Student: What surface of the target does this minibinder cover? The target is the osmotically inducible protein OsmC from Staphylococcus, and the binder has 89 residues.

Target sequence: MPRFTNNKKEDIIMAVIKTNWNGDIKGFGKVETEHLDAKIAVATKSGGTGEGATPKELLASSAASCYIITLMYAIEARTISVVDVQMDTEIKELENKAFEFIHYPKITLPENADKKDFEEVNRLFEIADRGCTIGKLLKKADVSIRIQGEVNS

Starting binder: GPKLSEEQREAIRDFLEDFAEDMKAYLEREFPELTEEEIRRDLNVQLYIAIYFYMEDNPDVNISVDDIRRVVELALNGEYDEAADVMGQ

Tutor: It covers two helical stretches of OsmC, around T70 to R78 and R123 to T133, where nonpolar side chains mix with charged ones. The binder's second helix supplies most of the contact. Every structure and binding effect we discuss is computed, not measured. Each mutation is made in the working design, meaning the best so far, and judged against it.

Student: What does F to L at position 53 do?

Tutor: Binder F53, on the second helix, rests against target Y73 and T133. The design comes out level in the prediction. Leucine keeps Y73 but loses T133, and several contacts elsewhere rearrange. The ring seems dispensable, but a tie leaves the working design unchanged.

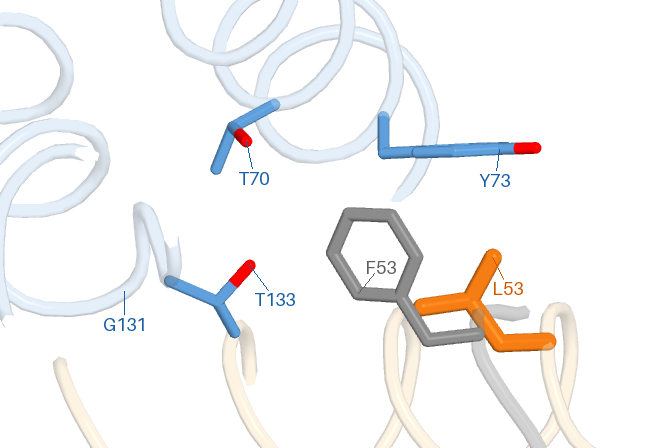
F to L at position 53, with the old side chain gray, the new one orange, and target T70, Y73, G131 and T133 blue. Throughout, dashed lines are the polar contacts of just the one model drawn; some don't hold up in repeat predictions, and the text doesn't count them.

Student: And Y to M at position 48?

Tutor: Binder Y48, on the same helix, lies against target E76 and A77 and hydrogen bonds to E76. Methionine comes out behind in the prediction. It touches only A77, so losing the hold on E76 is the likely cost.

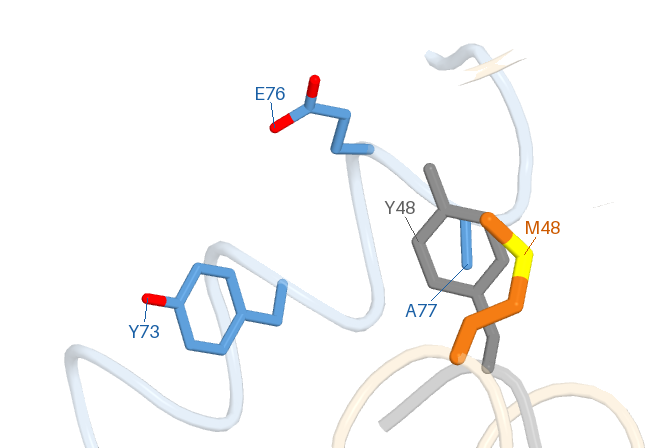
Y to M at position 48, beside target Y73, E76 and A77.

Student: What about R to D at position 41?

Tutor: Binder R41, also on the second helix, presses against target R123, putting positive charges close together. The prediction is about even. Aspartate gives up that contact, and a backbone hydrogen bond with target R78 appears. Removing the repulsion is apparently not enough to help.

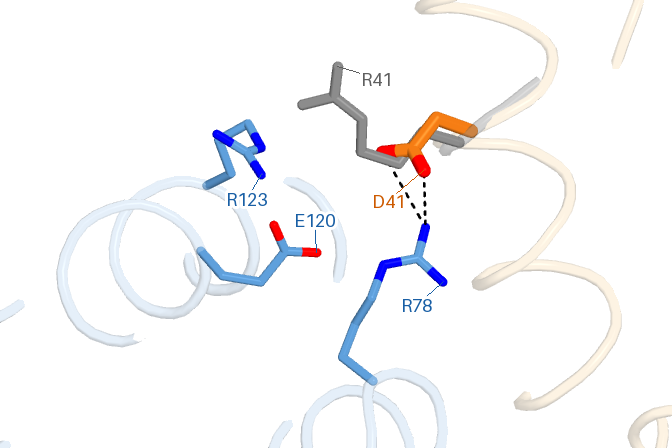
R to D at position 41, with target R78, E120 and R123.

Student: How does V to W at position 45 fare?

Tutor: Binder V45 sits midway along the second helix, among target A74, A77, R78 and I127. This design comes out far behind in the prediction. The binder can no longer be placed reliably, so there are no new contacts to trust. Tryptophan is probably too bulky for the space between the target's helices.

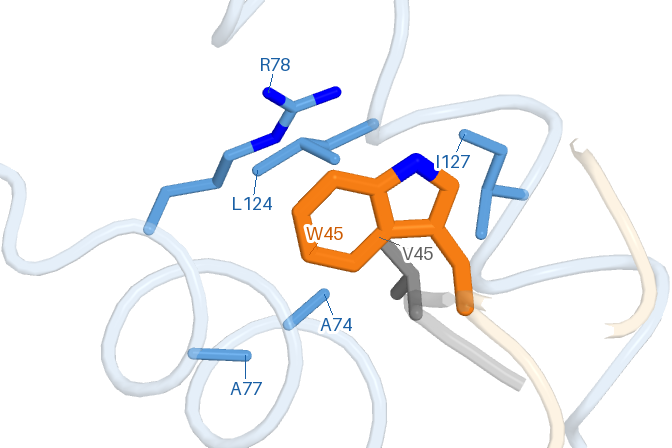
V to W at position 45, with target A74, A77, R78, L124 and I127.

Student: What happens with Y to F at position 48?

Tutor: The binder's tyrosine meets target E76 and A77 and donates a hydrogen bond to E76. Neither design leads in the prediction. Phenylalanine loses the bond but still touches both residues. Together with the methionine result, this suggests that the ring matters more than the hydroxyl.

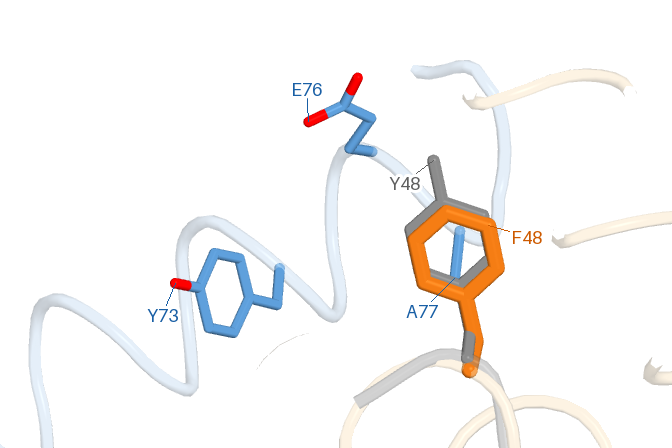
Y to F at position 48, near target Y73, E76 and A77.

Student: And R to F at position 41?

Tutor: Binder R41 still leans on the like-charged target R123. Phenylalanine comes out ahead in the prediction and enters the working design. Its ring contacts target R78, E120, R123, L124 and I127, although binder N44 loses a hydrogen bond to target R78 and binder V45 leaves target A77. Since aspartate also removes the positive charge without benefit, the gain probably comes from covering nonpolar surface, including the carbon stems of charged side chains.

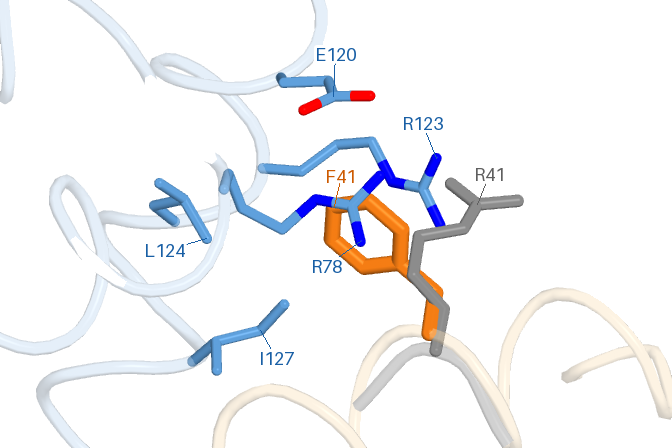
R to F at position 41, among target R78, E120, R123, L124 and I127.

Student: What follows from I to Y at position 49?

Tutor: In the working design, binder I49 on the second helix touches target T70. The prediction puts tyrosine behind. It hydrogen bonds to the T70 backbone and also reaches target Y73, A74 and G131. Other contacts form too, but binder V45 loses target L124 and binder F53 loses target Y73. The larger ring may unsettle its neighbours' packing.

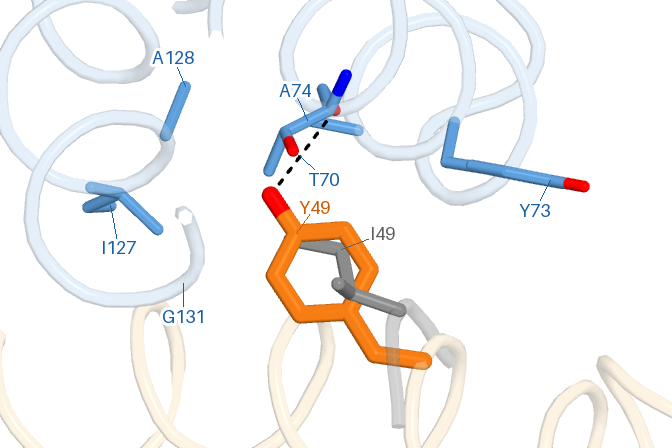
I to Y at position 49, with target T70, Y73, A74 and G131.

Student: How about D to A at position 42?

Tutor: Binder D42, on the second helix, lies against target I127 and forms a salt bridge with target R130. The mutation falls behind in the prediction. Alanine only grazes I127 and cannot pair with R130, a loss that new contacts from binder N44 and Q46 apparently fail to offset.

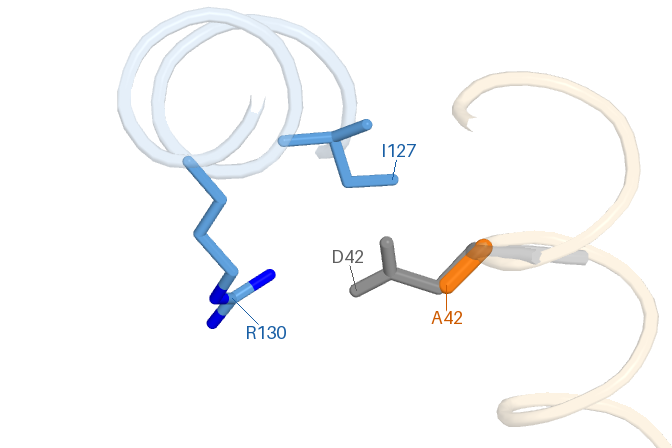
D to A at position 42, beside target I127 and R130.

Student: What does R to Y at position 69 do?

Tutor: From the third helix, binder R69 hydrogen bonds to target T79 and the backbone of target E76. The predicted result is a tie. Tyrosine keeps the backbone bond and lies against target E76, A77 and T79, perhaps trading the lost bond for packing. Arginine stays.

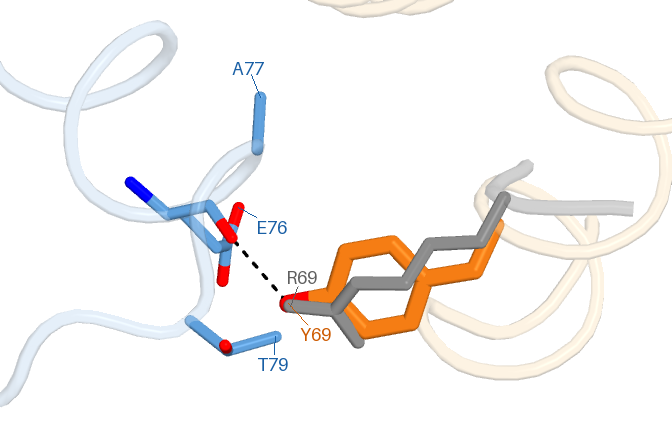
R to Y at position 69, with target E76, A77 and T79.

Student: And Y to K at position 52?

Tutor: Binder Y52, on the second helix, contacts target Y73 and E76, with a hydrogen bond to the latter. This design comes out ahead in the prediction, so K52 is carried forward with F41. Lysine still touches Y73 and now forms a salt bridge with E76. That pairing is a plausible cause, though the binder also shifts and its E37 gains a salt bridge to target R123.

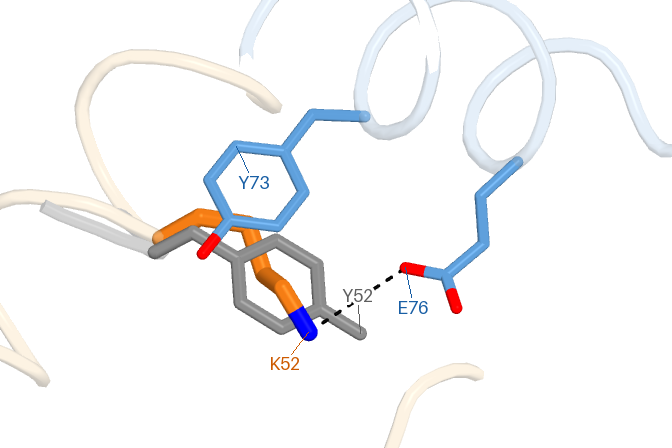
Y to K at position 52, next to target Y73 and E76.

Student: What about D to E at position 42?

Tutor: The binder's aspartate touches target I127 and pairs with target R130. Glutamate moves ahead in the prediction and joins the working design. Its partners are the same, but the binder settles differently and its Q46 now rests against I127. The extra methylene may let the salt bridge hold in a better overall fit.

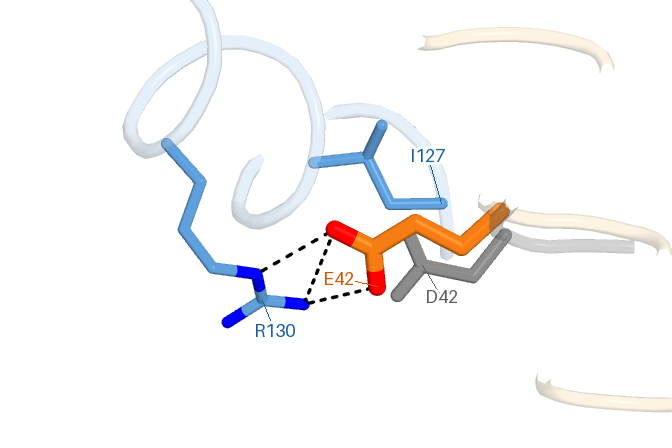
D to E at position 42, with target I127 and R130.

Student: How does E to K at position 7 turn out?

Tutor: Binder E7, on the first helix, has no lasting contact with the target. The prediction is essentially unchanged. Lysine finds no steady partner either, which probably explains why reversing the charge matters little, even though binder E56 loses a hydrogen bond to target Y73.

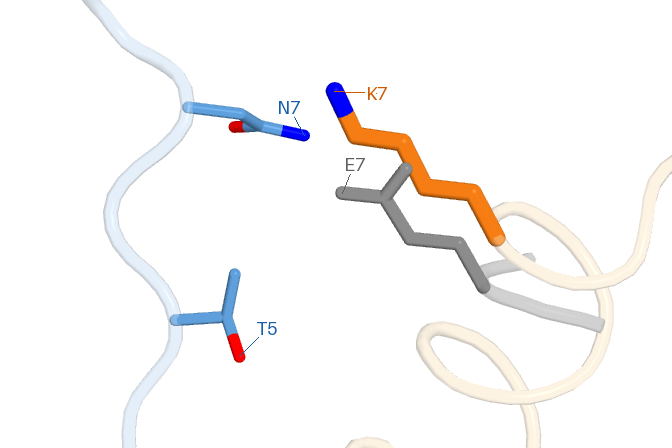
E to K at position 7, with target T5 and N7.

Student: And V to L at position 65?

Tutor: Binder V65, on the third helix, touches target E76. The two designs come out level in the prediction. Leucine keeps that contact, while binder I49 picks up target Y73 and binder F53 picks up target I69. Either aliphatic side chain seems adequate, and valine remains.

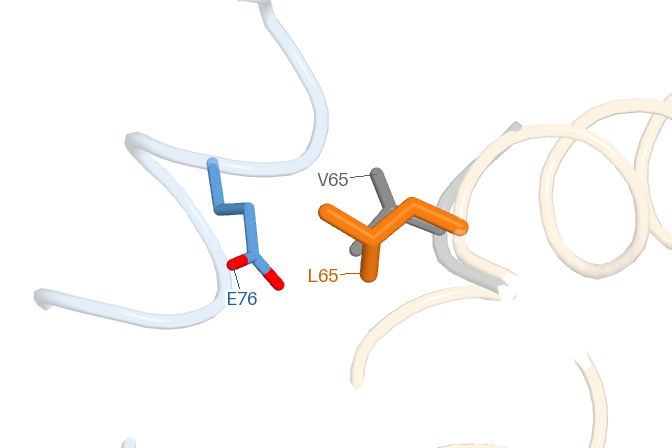
V to L at position 65, beside target E76.

Student: What happens with E to Q at position 38?

Tutor: Binder E38, early in the second helix, only brushes target R123. The prediction shows no real difference. Glutamine's contact is just as faint, and binder I49 gains target Y73. The charge here seems to contribute little.

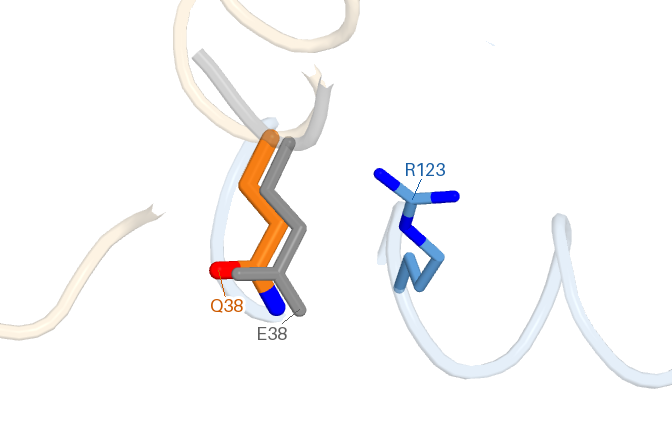
E to Q at position 38, near target R123.

Student: How about E to M at position 42?

Tutor: Binder E42 rests on target I127 and makes the salt bridge to target R130. Methionine comes out behind in the prediction. It hardly reaches either residue, although binder F53 gains target T70. A long, flexible side chain apparently cannot replace the acid.

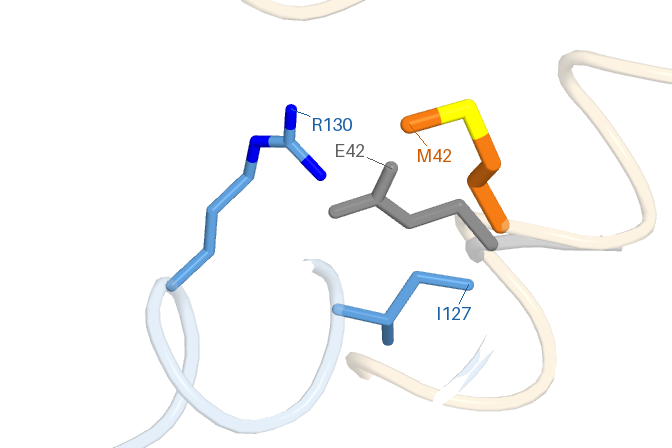
E to M at position 42, with target I127 and R130.

Student: What does D to A at position 18 do?

Tutor: Binder D18 lies on the first helix, without a consistent target partner. The design holds even in the prediction. Alanine has no such partner either, so this position probably lies outside the interface.

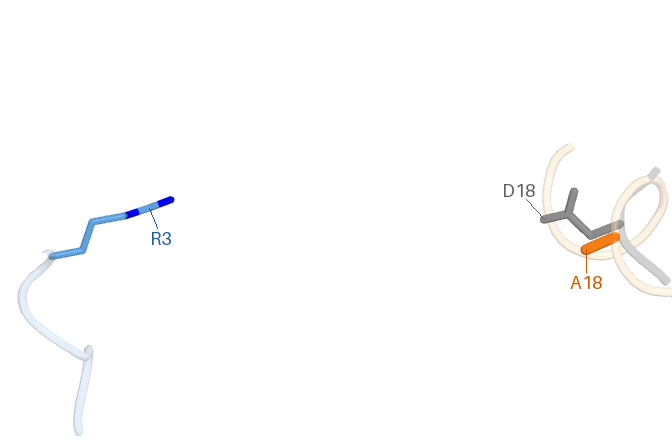
D to A at position 18, with target R3.

Student: And Q to M at position 46?

Tutor: Binder Q46, on the second helix, touches target I127 and hydrogen bonds to its backbone. In the prediction, this design comes out behind. Methionine spreads over target I127, R130 and G131 but cannot donate that bond, which seems to be worth more than the added packing.

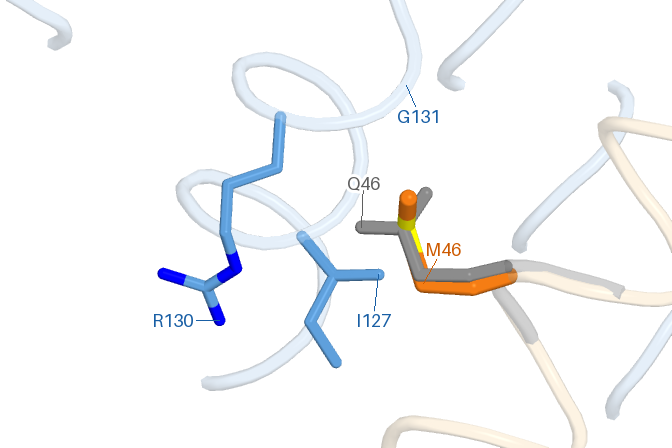
Q to M at position 46, beside target I127, R130 and G131.

Student: What about E to N at position 42?

Tutor: Binder E42 again starts against target I127, paired with target R130. Asparagine lands behind in the prediction. It keeps I127 but loses the salt bridge, and binder Q46 no longer nestles against I127. As with alanine and methionine, the missing negative charge is the likely reason.

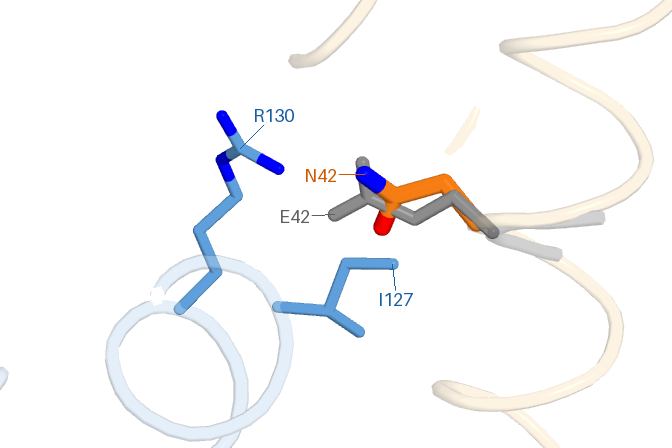
E to N at position 42, near target I127 and R130.

Student: Which design is best overall?

Tutor: The one combining R to F at position 41, Y to K at position 52 and D to E at position 42. It comes out far ahead of the start in the prediction, with a confidently modelled interface.

Its sequence: GPKLSEEQREAIRDFLEDFAEDMKAYLEREFPELTEEEIRFELNVQLYIAIKFYMEDNPDVNISVDDIRRVVELALNGEYDEAADVMGQ

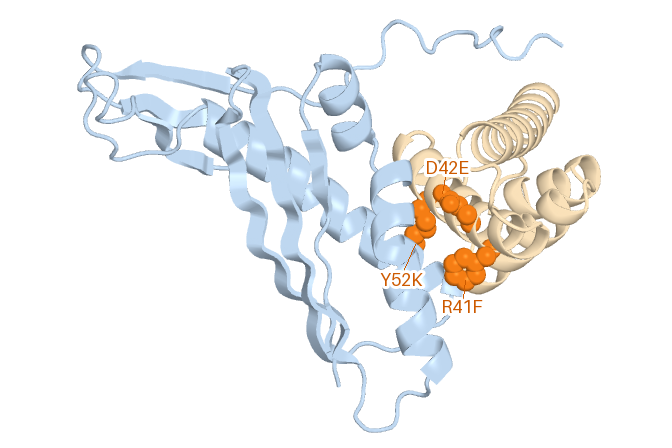
The whole final complex, with the target pale blue, the binder pale orange and the side chains that differ from the start as orange spheres.

Student: So what does this target want from a binder?

Tutor: The predictions favor a helix that combines fitted nonpolar packing with well-placed charges. At binder position 41 they favor phenylalanine, reaching target L124 and I127 and the charged residues around them. Position 45 suits a compact valine between the target's helices, and position 48 an aromatic ring over target E76 and A77.

Among polar contacts, they favor an acid at binder position 42 for target R130, with glutamate ahead of aspartate, glutamine at 46 for the backbone of target I127, and lysine at 52 for target E76. The mutations tried at binder positions 7, 18, 38, 53, 65 and 69 make little predicted difference.

For predicted binding, avoid tryptophan at binder position 45, tyrosine in place of isoleucine at 49, a neutral residue at 42, and methionine at 46 or 48. Touching more of the target is no guarantee of a better prediction when it costs a backbone hydrogen bond or a neighbour's fit.